Researcher: The target is a YlbF family regulator: MNTASVDAVIMTKTLELCTTLVAQPGFSDIGGKIDTFMNDPSARALYDKVIEAQERLAAQQEQGQDISETDFAFFEAQRDNLMSNPVAFNFLEAQHAMHEIRENINKYVAKTFEIGRVPTEADFEGCGDSCESCGGH

The starting nanobody, numbered sequentially like the target, is: QVQLVESGGGLVQAGGSLRLSCAASGIRLSFYSAAWYRQDPGKQRALVARIELLPGIDYDDSVKGRFTISRDNAKNTVHLQMNSLKPEDTAVYYCNARLRHRKKDYWGQGTQVTVSS

The predicted pose of the binder on its target:
Amino acid sequence: MNTASVDAVIMTKTLELCTTLVAQPGFSDIGGKIDTFMNDPSARALYDKVIEAQERLAAQQEQGQDISETDFAFFEAQRDNLMSNPVAFNFLEAQHAMHEIRENINKYVAKTFEIGRVPTEADFEGCGDSCESCGGH
Amino acid sequence: QVQLVESGGGLVQAGGSLRLSCAASGIRLSFYSAAWYRQDPGKQRALVARIELLPGIDYDDSVKGRFTISRDNAKNTVHLQMNSLKPEDTAVYYCNARLRHRKKDYWGQGTQVTVSS
């Protein structure tokens, strides 16, 4: 069998999924929030400062150093500034929304490969099964 | 040196509530992602709830609306409020702290939750 033919059918369905995604009322909001953030140097600088501060603190712990209270206070202040900036907050919210959509899609696709059939919500109930079952591989 | 210690587990009747706590030492949870996982005998650990460093809380679908994850930076703890408990919620619950950029996970020793009836 020609695997290119199977790929073409799957790609058609994938493009239909993408069409549905971009048609969702909230999807343009996600894109707009990301674009606004990318075009706001002040908001981007706040984000970069938080990431840099977090990495500095993590490196100190990995090296067995005591965490400077000054460095920690700086991290907390930058995190608060980032969270109070509307452009940055909207970006973080959009990132989380996008992550949730992606994870839900991945959960169903991964489960399909695992059980060999189309999953139902019952296939994800009872997180007492393995992590692989509950995590929607 | 890093320790995560879970507490608050126990035996409870269906419909009841428990509050799990995870106390961290050797790290400050305020700049980590924190989570609760569960493990049934013979199974791999499964995510129950995660609270991110920046805005974001994720729940497994089976616990949405019943469980609430929160953190207390002053006490360096993360909590899982478990309401409307079901026998299916019976498991060992583990605390996890993660720093995504460095692929570094810390795990607790676990606390047993048993829901009867």

Modeller: All structures and effects discussed here are computed predictions, plausible but not confirmed by measurement.

Researcher: What does I27L+S30R do in the binder's CDR1?

Modeller: It ranks worse than the start. Neither design has a reliable placement on the target, so contacts cannot explain why.

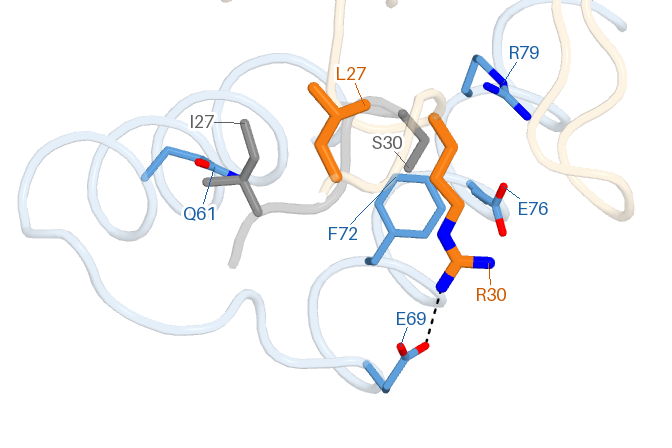
I27L+S30R near target Q61, F72 and R79, with old side chains gray, new ones orange and target residues blue. Here and below, any dashes link polar atoms that lie close in one sampled model; the text goes by what most predictions agree on, which may be fewer bonds.

Researcher: And I27P+R102K, in CDR1 and CDR3?

Modeller: This mutant is also a poorer predicted binder. Its position is uncertain too, and neither mutation can be singled out.

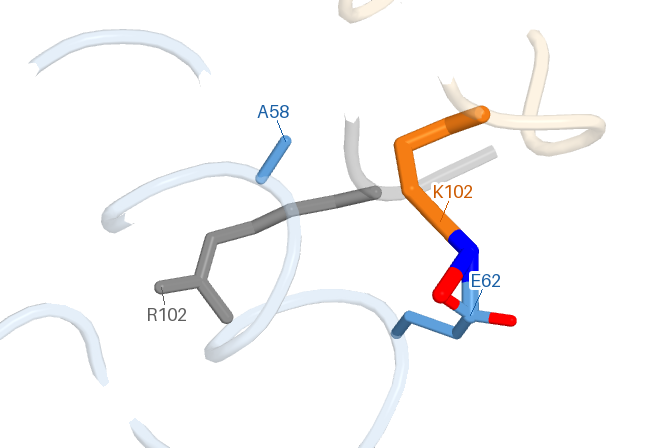
R102K near target A58 and E62, with the old binder superimposed on the new pose.

Researcher: What about F31E+L53D, in CDR1 and CDR2?

Modeller: The pair is computed to be unfavorable. Two acids may remove useful hydrophobic surface, but there is no dependable complex to support that inference.

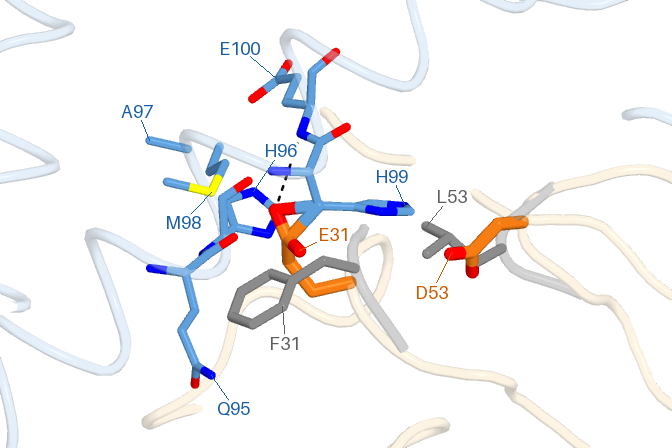
F31E+L53D near target H96, H99 and E100, with the old binder overlaid on the new pose.

Researcher: How does F31N fare alone?

Modeller: It ranks worse, so the start remains the incumbent. With this small polar amide, the binder still has no clear docking position.

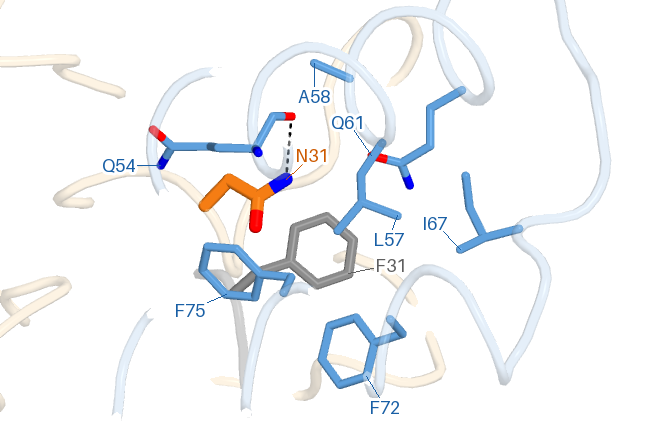
F31N beside target Q54, L57 and F75.

Researcher: And F31L?

Modeller: It is predicted to bind far better and becomes the incumbent. A well-defined complex emerges, in which binder L31 rests against target Q54, L57 and F75 and forms a backbone hydrogen bond to Q54. Leucine probably supplies the hydrophobic surface that asparagine lacks, in a shape that fits better than phenylalanine's ring.

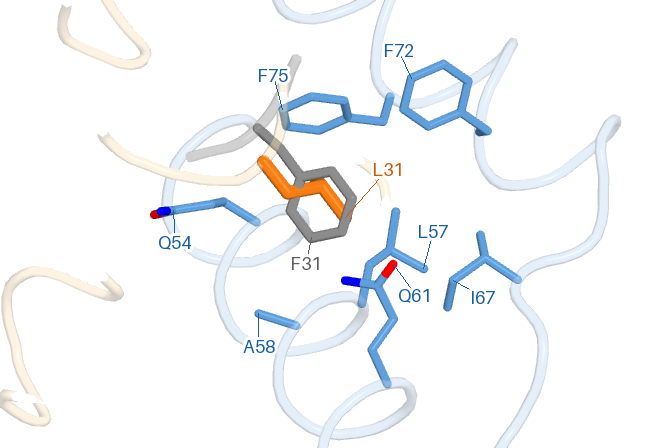
F31L among target Q54, L57 and F75.

Researcher: Building on that, what does K104L do in CDR3?

Modeller: The ranking hardly moves, and the mutation is not kept. Leucine lies against target E62, which lysine only grazes, and binder H101 gains packing with target E55. However, binder L99 loses target A58, so the changes may cancel.

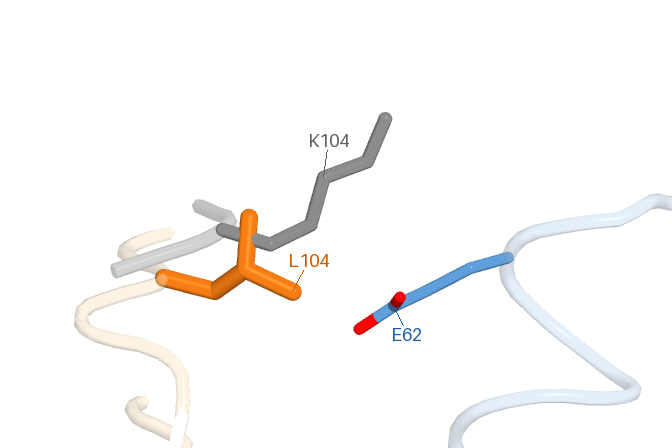
K104L beside target E62.

Researcher: What about L54Y+Y106F, in CDR2 and CDR3?

Modeller: It ranks level with the incumbent, which stays. Binder Y54 keeps leucine's contacts with target L82 and L92, reaches V50, I51, R79 and M83, and hydrogen-bonds to Q54. Binder 106 skims target E62 either way. Losses elsewhere, including binder L53 against target F75, may offset the broader contact.

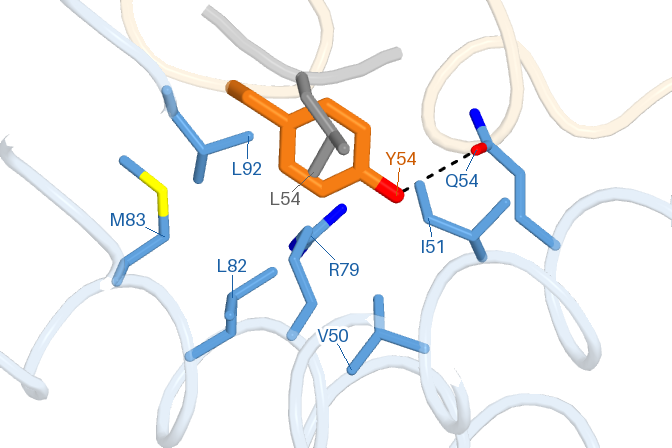
L54Y among target V50, Q54, L82 and L92.

Researcher: And D58E+R102S, in the same two loops?

Modeller: Predicted binding is about the same, so neither is kept. Binder 58 no longer sits close to the like-charged target E100, but binder 102 gives up its salt bridge to target E62, and the pose shifts. Less repulsion may balance less attraction.

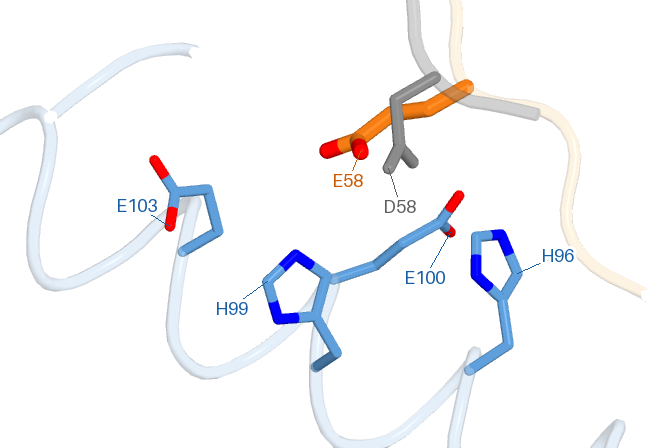
D58E near target H96, H99 and E100.

Researcher: What happens with L53F+P55V in CDR2?

Modeller: This is a far better predicted binder and the new incumbent. Binder F53 adds target V50 to its contacts with Q54 and F75. Binder V55 retains target M83, F89 and L92 and adds E93, while the intervening L54 gains target M83. The loop seems to fill this largely hydrophobic helical surface more completely, though the credit belongs to the pair.

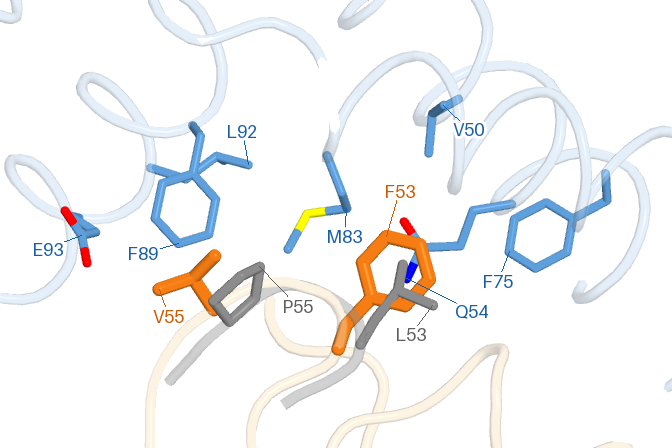
L53F+P55V against target V50, F75, M83, F89 and L92.

Researcher: How about Y32D+R50S, in CDR1 and CDR2?

Modeller: It ranks far worse. Binder Y32's hydrogen bond to target Q61 disappears, while binder 50 has no lasting contact before or after. The pose shifts, breaking the salt bridge from binder D61 to target K107 and bringing binder R71 near the like-charged target R79. Either mutation could be responsible.

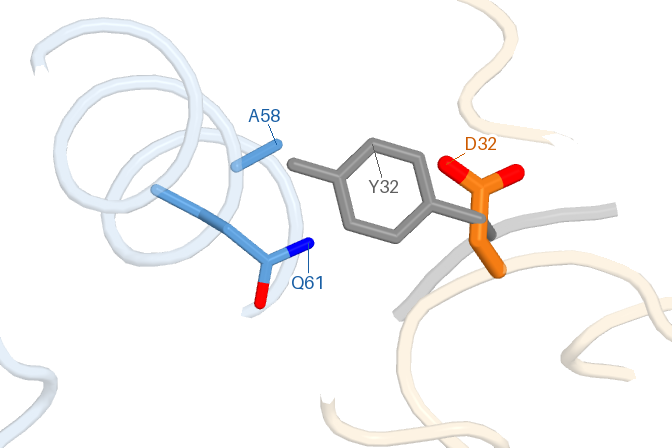
Y32D near target A58 and Q61.

Researcher: And L54N+G56R in CDR2?

Modeller: That is computed to be strongly unfavorable. Binder L54 nestles among target R79, L82, M83 and L92, whereas asparagine merely brushes R79. Binder R56 leans on target H96, but the pose moves and binder F53 loses target Q54 and F75. A lost hydrophobic anchor, or bulk in place of a flexible glycine, could unseat the loop.

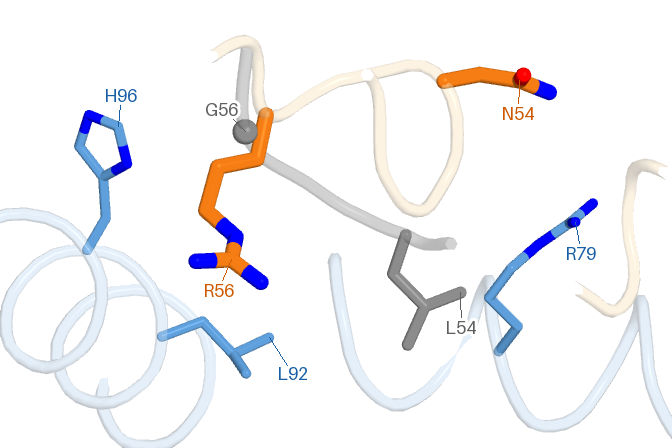
L54N+G56R near target R79, L92 and H96, with the old binder superimposed on the new pose.

Researcher: What does V55R+R102W do?

Modeller: It is predicted to bind worse. Binder R55 forms a salt bridge with target E93 but loses L92. Binder W102 contacts target A59 and E62, without arginine's salt bridge to E62. The pose shifts and binder L54 leaves target M83, so the new charge pair apparently fails to cover the losses.

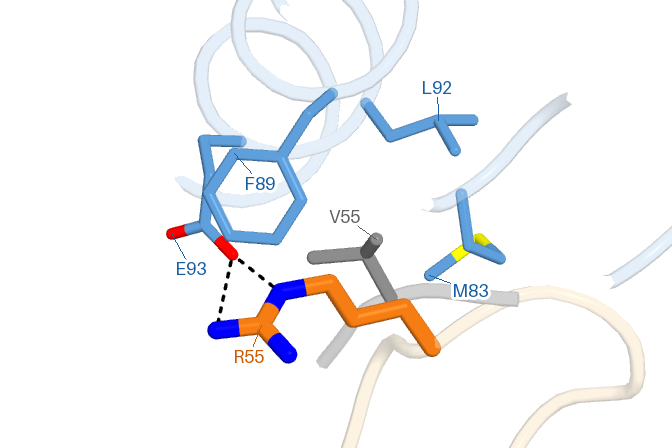
V55R beside target M83, F89, L92 and E93.

Researcher: And R28Q+Y32I in CDR1?

Modeller: This mutant is a much poorer predicted binder, with no trustworthy placement. In the incumbent, binder R28 pairs with target E69 and lies against F72, while its backbone and binder Y32 both hydrogen-bond to target Q61. That network probably helps position the loop, though the two mutations cannot be separated.

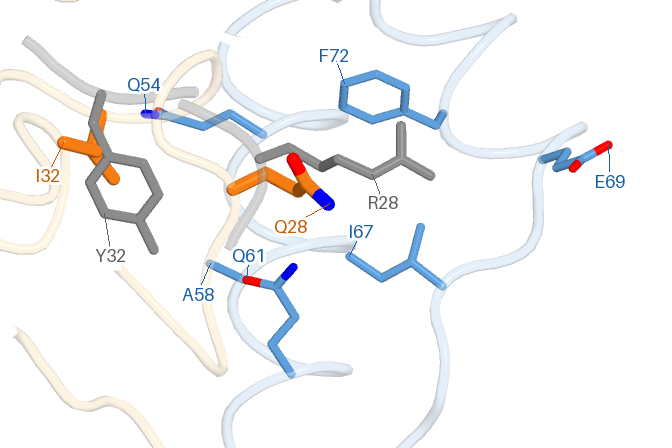
R28Q+Y32I near target Q61, E69 and F72.

Researcher: What about L54F+K104V?

Modeller: It is computed to be roughly neutral, and the incumbent stands. Binder F54 keeps target L82 and L92, trading R79 and M83 for Y47, V50 and I51. Binder V104 has less contact with target E62 than lysine does. As with tyrosine, position 54 seems to accommodate a ring without clear benefit.

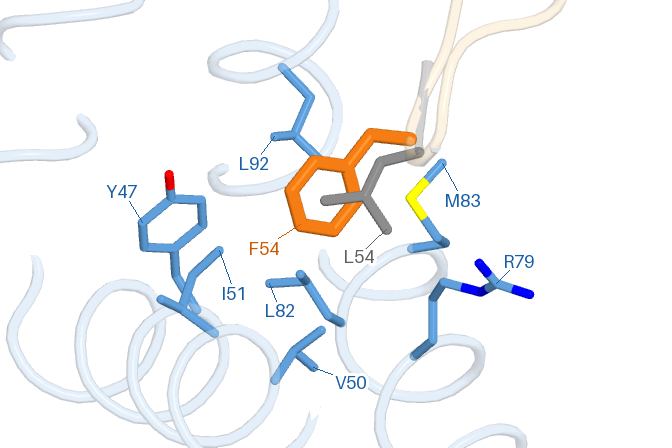
L54F among target Y47, V50, I51, L82 and L92.

Researcher: How does R28F+S30K fare?

Modeller: It ranks worse. Binder F28 keeps the backbone bond to target Q61 and touches I67 and F72, but forfeits the E69 salt bridge. Binder K30 pairs with target E76 while approaching the positive R79, and binder Y32 loses its bond to target Q61. Repulsion and lost polar links may outweigh the gains.

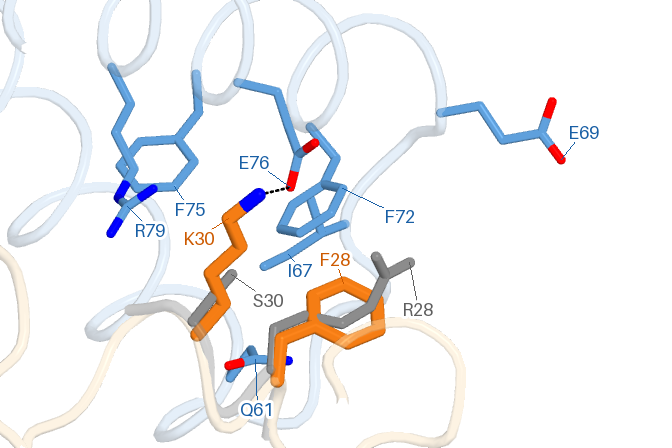
R28F+S30K near target E69, F72, E76 and R79.

Researcher: And R100G+Y106W in CDR3?

Modeller: Predicted binding is essentially unchanged, and neither carries forward. Binder 100 has no persistent target contact in either form. Binder W106 meets target E62 more fully than tyrosine does, but packing against this acid seems to add little.

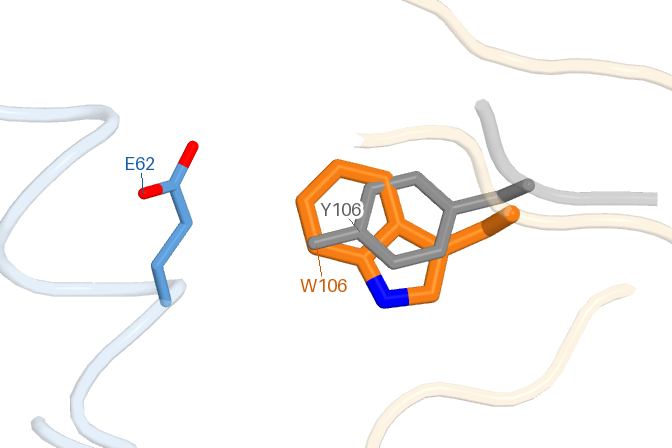
Y106W beside target E62.

Researcher: What about S30A+H101S, in CDR1 and CDR3?

Modeller: It is predicted to bind better and takes over as the incumbent. Binder A30 settles against target F72, which serine only grazes. Binder S101 preserves the hydrogen bond to target E55, and binder R102 gains packing with target E55, A59 and E62. A methyl group may suit the aromatic ring, and a smaller residue at 101 may let CDR3 approach, but neither effect is isolated.

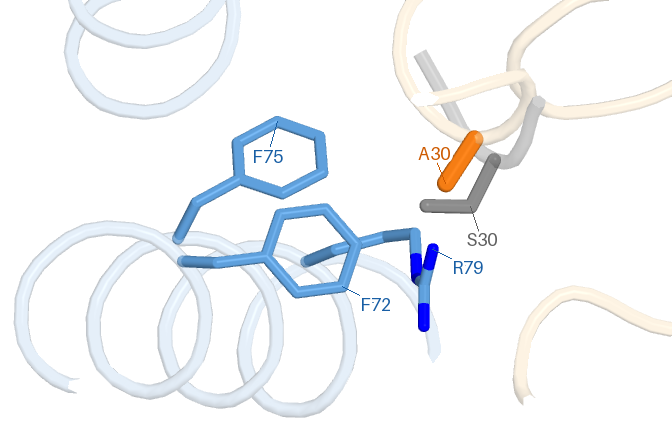
S30A near target F72, F75 and R79.

Researcher: And I57T in CDR2?

Modeller: It ranks about the same and is not kept. Both side chains only skim target H96 and E100, which probably explains the indifference.

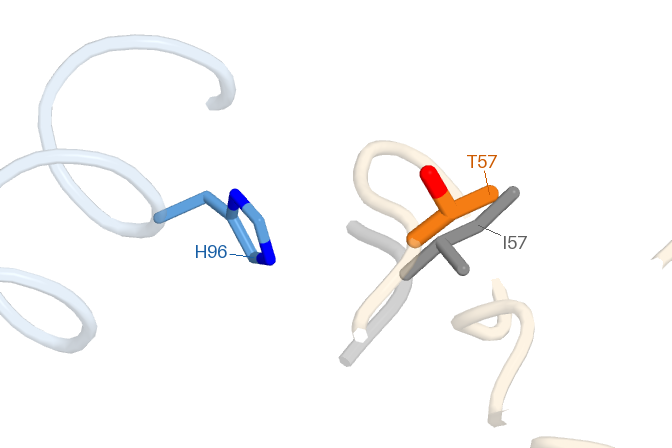
I57T beside target H96.

Researcher: Which design is best overall, and what does this target want?

Modeller: F31L+L53F+P55V+S30A+H101S is predicted to bind far better than the start, with a confidently modelled interface. Its sequence is: QVQLVESGGGLVQAGGSLRLSCAASGIRLALYSAAWYRQDPGKQRALVARIEFLVGIDYDDSVKGRFTISRDNAKNTVHLQMNSLKPEDTAVYYCNARLRSRKKDYWGQGTQVTVSS

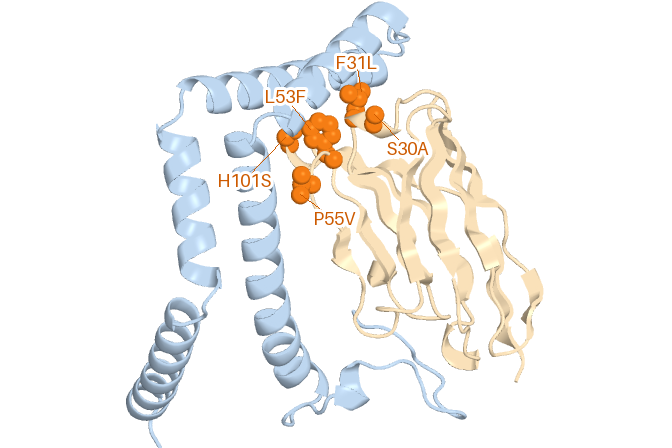
The final complex, with the target pale blue, the binder pale orange and side chains that differ from the start as orange spheres.

Modeller: The predictions favor hydrophobic side chains fitted against the target's helices. The clearest case is leucine at binder 31, against target L57 and F75. In CDR2 they favor F53 against target V50 and F75, leucine or an aromatic at 54 against target L82 and L92, and valine at 55 against target M83, F89 and L92.

Around that core, they favor keeping binder R28 and Y32 for target E69 and Q61, with small residues at binder 30 and 101. Binder R102 pairs with target E55 and E62, although one mutant loses that arginine at no net cost. Binder 57, 100, 104 and 106 tolerate the substitutions tried.

The predictions argue against phenylalanine or asparagine at binder 31. On evidence from paired mutations only, they also disfavor polar or charged residues at binder 53 to 55, long positive side chains at 30, and replacing R28 or Y32.